Biochemist: The target is a DUF985 domain-containing protein: MNKSYFNPLAPMDKEDLIRTLELAPHVEGGYFRQTKKASDTINLAGKGRALYTSIYFLLEETNPSHFHRLTADEIWYFHAGSPLTVHMITADGHYEAVTLGLDISKGQQLHYCVPKGTIWGSTVDKDYALVSCLVAPGFEFEDFELFERADLLATYPEHKEMIEHLTRY

The starting minibinder is: PFPFIATEAFLAKLSDEQLYKLERILDSAERDLEESRRKNPDDESIFESLEVAREQKRIARDYIERKNQ

Structural biologist: All structures and binding effects here are computed predictions, not measurements.

Biochemist: The first mutant changes the binder's K to Q at position 21 and Q to P at 56. What happens?

Structural biologist: Predicted binding is much weaker, with no reliable placement on the target. In the parent sequence, K21 in helix 2 lies against target F141 and hydrogen-bonds to the F144 backbone, while Q56 touches target V27. Glutamine may not reach that backbone, and proline probably disrupts helix 3.

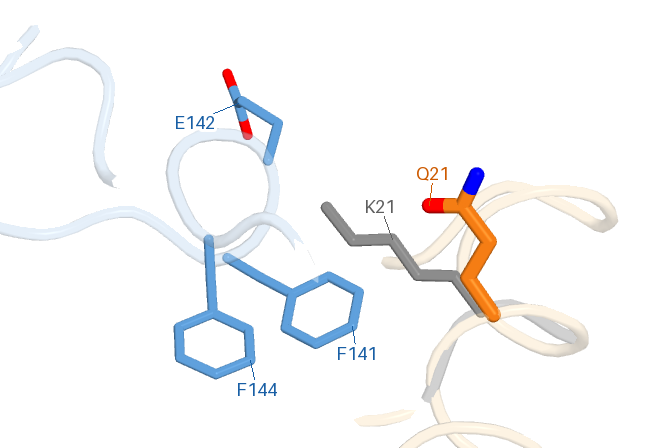
K to Q at 21, overlaid on the parent pose near F141, E142 and F144, with the old side chain gray, the new orange and target residues blue. Here and below, any dashes link polar atoms that lie close in one sampled model; the discussion ignores those that don't recur across predictions.

Biochemist: What about F to W at position 2 and S to T at 45?

Structural biologist: This mutant underperforms in silico. In the binder's N-terminal loop, F2 contacts target V27, F141 and F144. Tryptophan keeps the backbone hydrogen bond to target H26 but trades F141 for F139, perhaps because of its bulk. T45 preserves serine's bond to target E60.

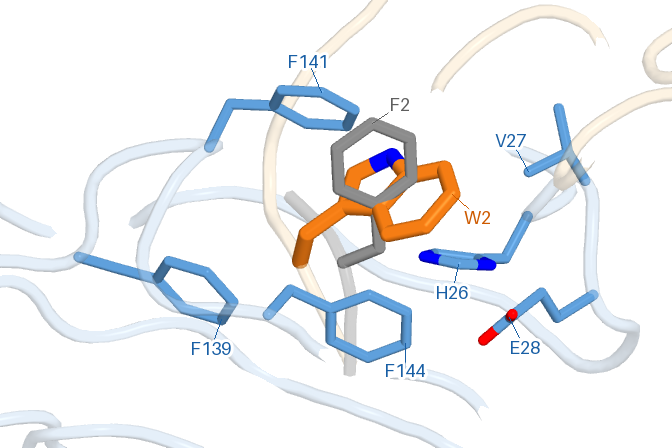
F to W at 2, among target H26, V27, F139, F141 and F144.

Biochemist: And R to K at position 31 with E to N at 35?

Structural biologist: Predicted binding is essentially unchanged. Both lie in helix 2, where residue 31 only grazes target Y169 and residue 35 has no lasting contact, before or after. The parent sequence stays.

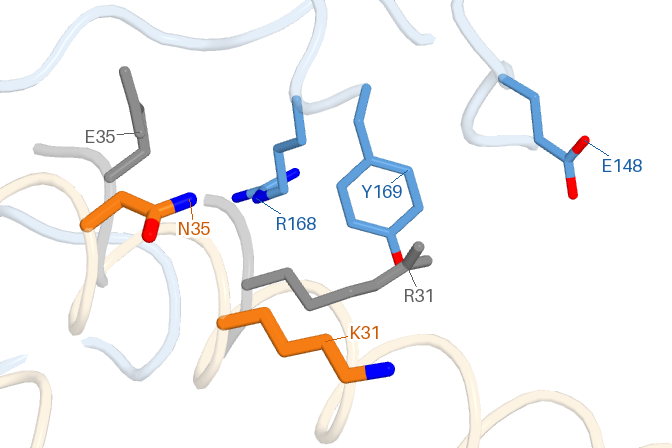
R to K at 31 and E to N at 35, with target E148, R168 and Y169.

Biochemist: How does K to I at position 21 fare with E to Y at 35?

Structural biologist: It underperforms badly in silico, and its pose is uncertain. Isoleucine cannot make lysine's side-chain hydrogen bond to the target's F144 backbone. That seems the likelier cause, since position 35 has no steady contact to lose.

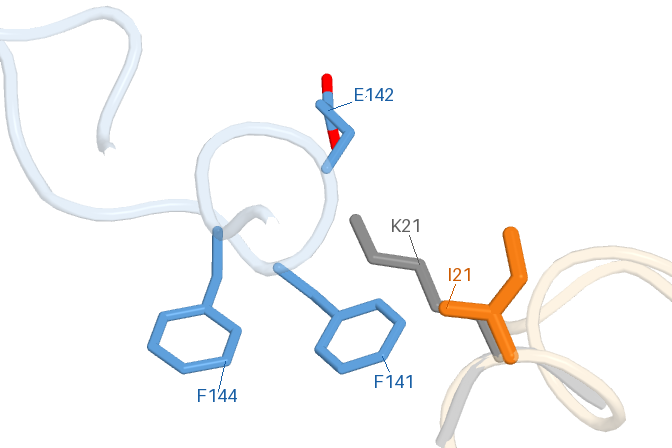
K to I at 21, overlaid on the parent pose near target F141, E142 and F144.

Biochemist: Next is P to L at position 3 with Q to N at 56.

Structural biologist: Predicted binding is far weaker. Residue 3, in the N-terminal loop, moves from target F139 to F32 and I55, while binder I5 loses target F32, suggesting that leucine displaces it. The shorter N56 no longer reaches target V27, and binder D43 loses its hydrogen bond to target T62.

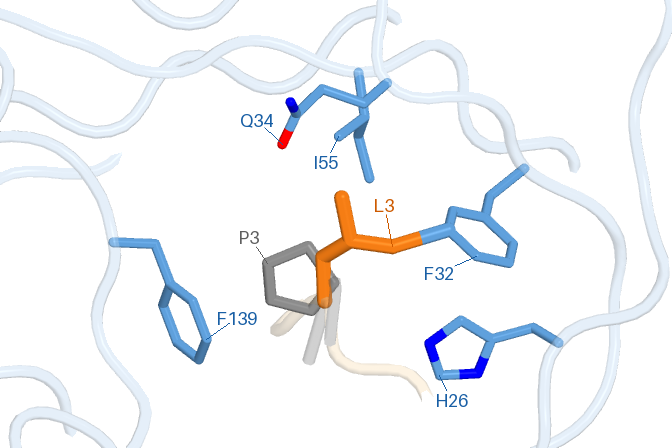
P to L at 3, with target F32, I55 and F139.

Biochemist: What does F to W at position 2 do alongside I to Y at 46?

Structural biologist: The mutant falls far behind in silico, without a dependable pose. I46 in helix 3 only brushes target T62. Tyrosine there may add crowding to an already awkward tryptophan, though no contacts are available to confirm it.

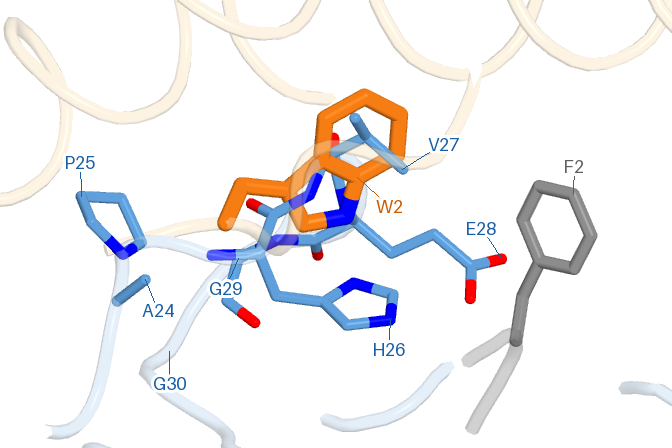
F to W at 2, overlaid on the parent pose near target H26, V27 and E28.

Biochemist: And F to Y at position 2 with R to N at 24?

Structural biologist: Predicted binding is much weaker, and the placement is unresolved. Tyrosine adds a hydroxyl to a ring with hydrophobic neighbours, while asparagine removes helix 2's salt bridge to target E148. Either could be costly.

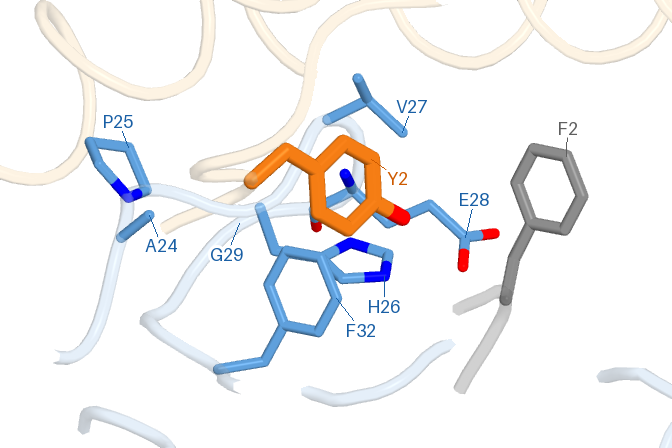
F to Y at 2, overlaid on the parent pose near target H26, V27 and F32.

Biochemist: Take K to F at position 21 and E to D at 48.

Structural biologist: That underperforms severely in silico, with no trustworthy pose. E48 in helix 3 touches target P25 and hydrogen-bonds to target Y31, which aspartate may be too short to do. Glutamine, isoleucine and phenylalanine at 21 all accompany large losses, so lysine looks important, although none is tested alone.

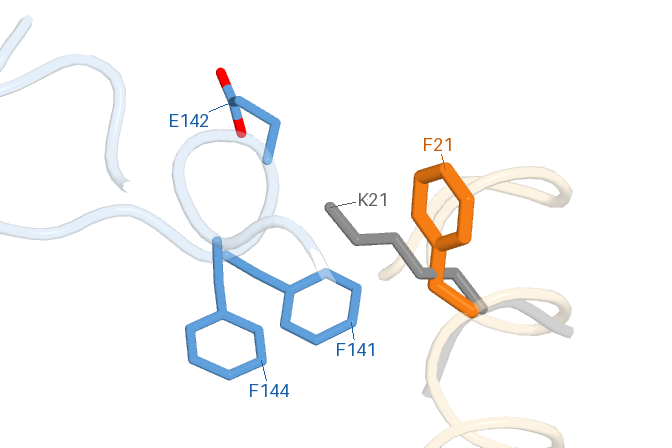
K to F at 21, overlaid on the parent pose near target F141, E142 and F144.

Biochemist: What comes of A to W at position 29 and S to Y at 45?

Structural biologist: Predicted binding is weaker. In helix 2, A29 hardly reaches the target, whereas tryptophan meets its P25, H26, V27 and R168. But Y45 loses the bond to target E60, the pose shifts, and binder F4 leaves target F139, E140 and F141. The large rings seem to push the binder out of position.

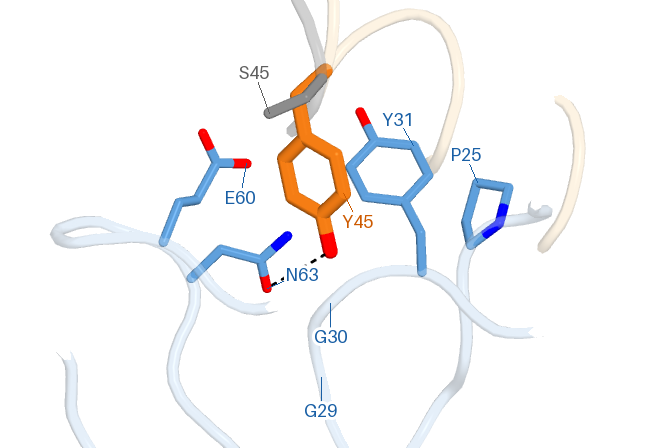
S to Y at 45, with target Y31 and E60.

Biochemist: How about F to M at position 2 with L to V at 22?

Structural biologist: It underperforms in silico. M2 keeps the backbone bond to target H26 but exchanges V27, F141 and F144 for F139, so flexible methionine may fill this site poorly. V22 in helix 2 still touches target F141, while binder V52 replaces A53 and Q56 against target V27.

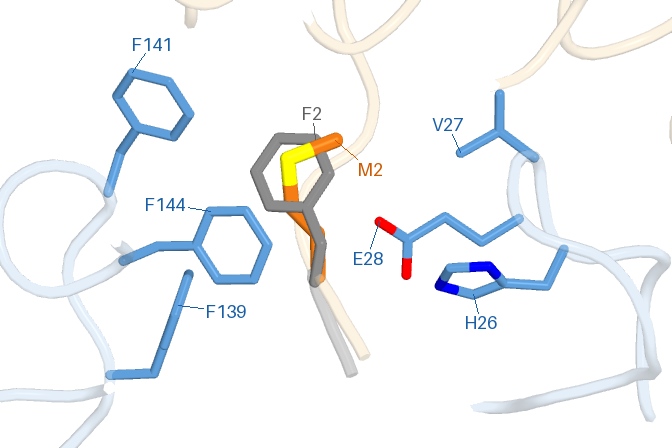
F to M at 2, among target H26, V27, F139, F141 and F144.

Biochemist: Now F to L at position 2 and V to A at 52?

Structural biologist: Predicted binding is about the same, so neither mutation is kept. Leucine gives up target V27 but holds F141 and F144, and its backbone bonds to target E28 as well as H26. An aromatic ring appears unnecessary here. In helix 3, A52 retains only a trace of valine's contact with target P25.

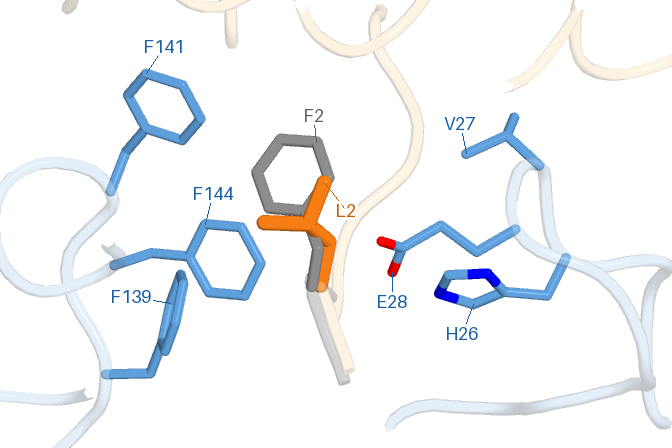
F to L at 2, with target H26, E28, F141 and F144.

Biochemist: And S to N at position 49 with V to A at 52?

Structural biologist: This outperforms in silico and becomes the parent sequence. S49 in helix 3 hydrogen-bonds to the target's H26 backbone. Asparagine bonds to the backbones of both H26 and G30 and rests against G29, while A52 touches target P25. An amide suits a glycine-rich stretch with accessible backbone, so N49 plausibly helps, though it is not isolated.

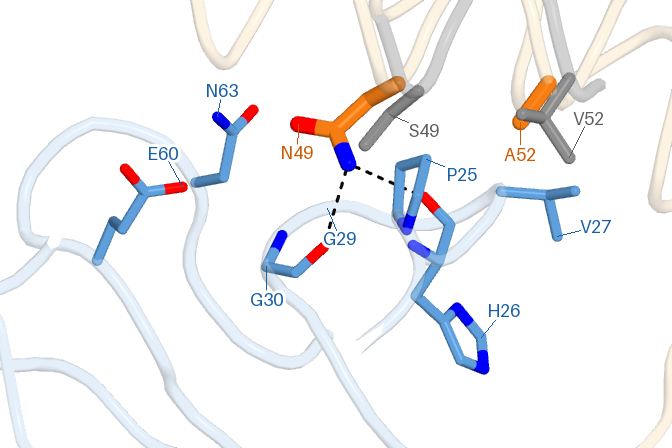
S to N at 49 and V to A at 52, with target P25, H26, G29 and G30.

Biochemist: What follows from I to L at position 5 and N to R at 49?

Structural biologist: Predicted binding is much weaker. Loop residue 5 keeps its contact with target F32. Arginine forms a salt bridge with target E60 but gives up both backbone bonds, and binder S45 and E48 lose packing against target Y31 and P25, respectively. It is probably too long for this spot.

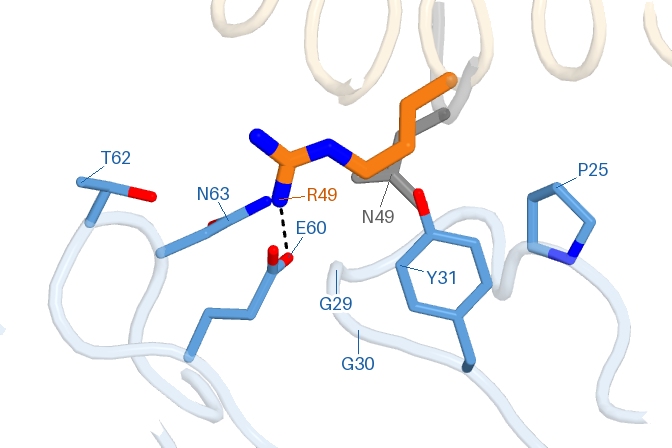
N to R at 49, with target G29, G30, Y31 and E60.

Biochemist: Consider P to E at position 3 and D to N at 32.

Structural biologist: They come out level in silico and are not carried forward. E3 gains a hydrogen bond to target T53 and contact with I55, but brings its negative charge near target E74. N32 in helix 2 still touches target R168, without aspartate's salt bridge. Gains and losses may cancel.

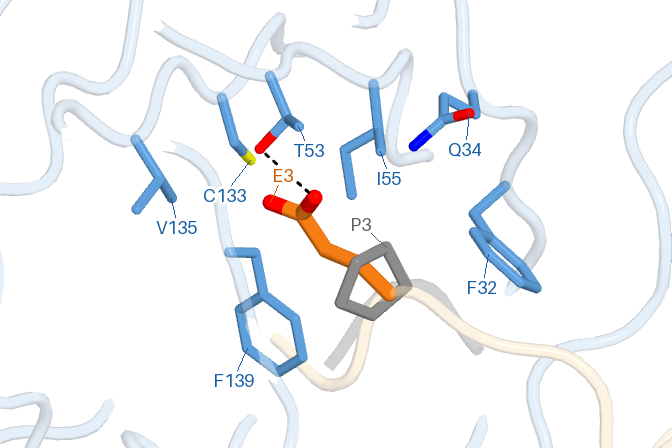
P to E at 3, with target T53, I55 and F139.

Biochemist: What about S to T at position 28 and S to A at 45?

Structural biologist: Predicted binding is far weaker. In helix 2, S28 skims target R168, while threonine leans on Y169. In this parent sequence, S45 hydrogen-bonds to target Y31 and E60, and alanine can do neither. That may matter, but threonine at 45 keeps the E60 bond and also appears in a poorer mutant, so size could count too.

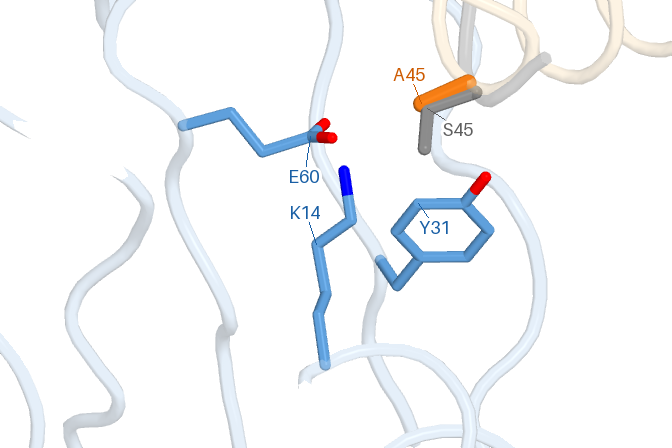
S to A at 45, with target Y31 and E60.

Biochemist: And P to H at position 3 with D to Y at 32?

Structural biologist: The pair outperforms in silico, giving a new parent sequence. Proline touches only target F139; histidine adds T53, S54, I55 and V135, hydrogen-bonding to T53 without glutamate's charge repulsion. Y32 gives up the salt bridge but stays against target R168 and hydrogen-bonds to target H66 and, through backbone, Y169. Both sites seem to suit rings that can also hydrogen-bond.

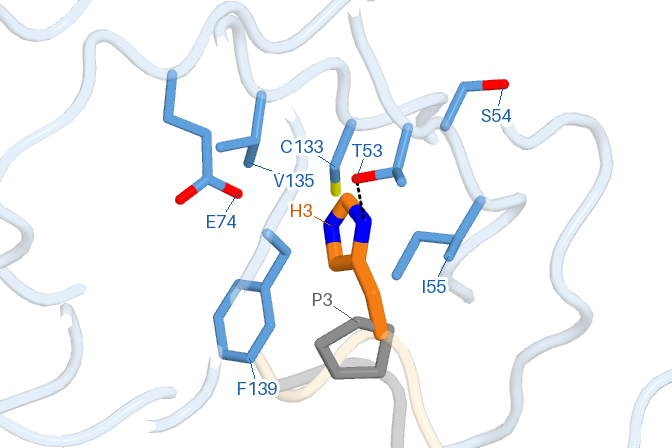
P to H at 3, with target T53, I55, E74, V135 and F139.

Biochemist: How do F to L at position 2 and E to L at 48 compare?

Structural biologist: Predicted binding is stronger, and both mutations join the parent sequence. L2 makes fewer contacts than phenylalanine but keeps target F141 and F144 and the backbone bonds to H26 and E28. L48 loses the bond to target Y31 while staying on P25, a natural partner for a hydrophobic side chain. Binder H3 gains a hydrogen bond to target E74, and binder I25 a backbone bond to target R168. These adjustments may explain the gain, which cannot be assigned to either leucine.

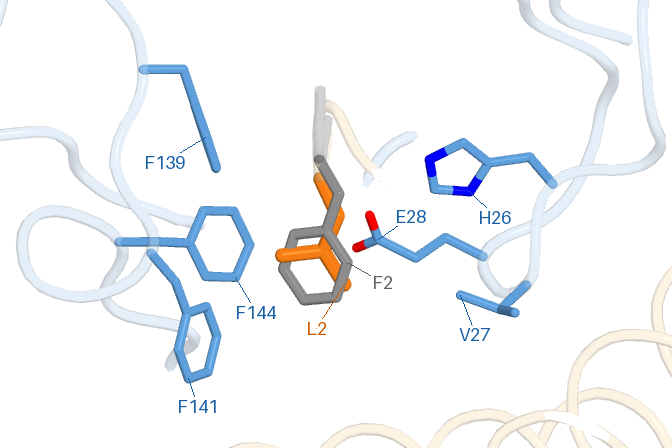
F to L at 2, with target H26, E28, F141 and F144.

Biochemist: And L to A at position 14 with L to K at 26?

Structural biologist: That underperforms heavily in silico, with no convincing pose. L14, in a loop, covers target F141, and L26 in helix 2 meets target V27. Shrinking one and charging the other probably weakens the hydrophobic interface, and perhaps the binder's own fold.

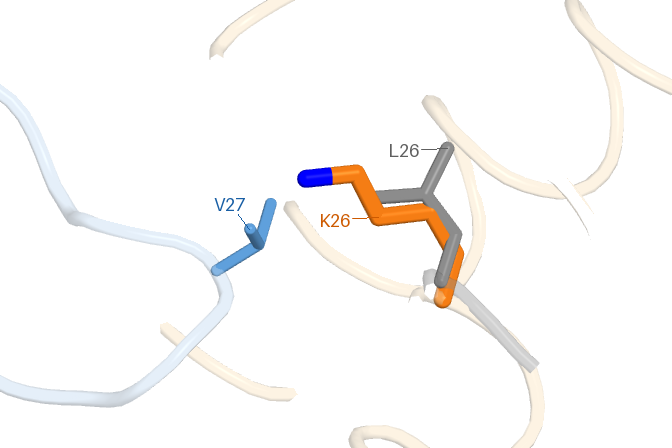
L to K at 26, overlaid on the parent pose near target V27.

Biochemist: Which design is best overall?

Structural biologist: It carries L2, H3, Y32, L48, N49 and A52, and far outperforms the start in silico, with a confidently modelled interface: PLHFIATEAFLAKLSDEQLYKLERILDSAERYLEESRRKNPDDESIFLNLEAAREQKRIARDYIERKNQ

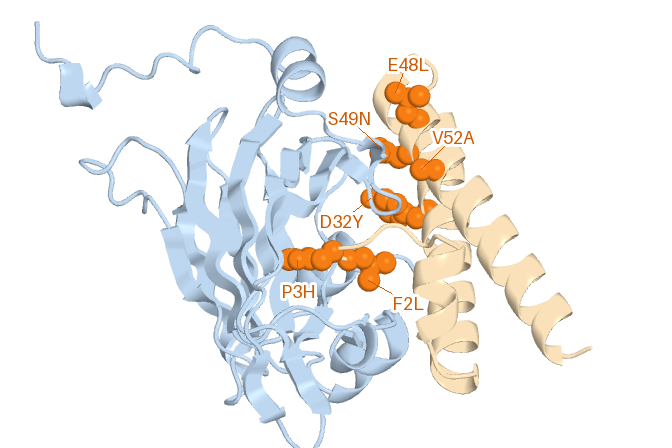
The whole final complex, with the target pale blue, the binder pale orange and side chains that differ from the start as orange spheres.

Biochemist: What does this target want from a binder?

Structural biologist: The predictions favor hydrophobic cover for target F141 and F144, supplied by binder L2, F4, L14, L22 and I25, with K21 bonding to the F144 backbone. They favor L26 against target V27 and L48 against target P25. Small polar side chains suit helix 3: N49 for the target's H26 and G30 backbone, and S45 for its Y31 and E60. Polar rings fit at 3, reaching toward target E74, and at 32, beside target H66 and R168.

Since the mutations come in pairs, individual effects remain inferences. The predictions argue against replacing K21 or S45, using tryptophan, tyrosine or methionine at 2, putting arginine at 49 or proline in helix 3, and shrinking or charging the leucines at 14 and 26.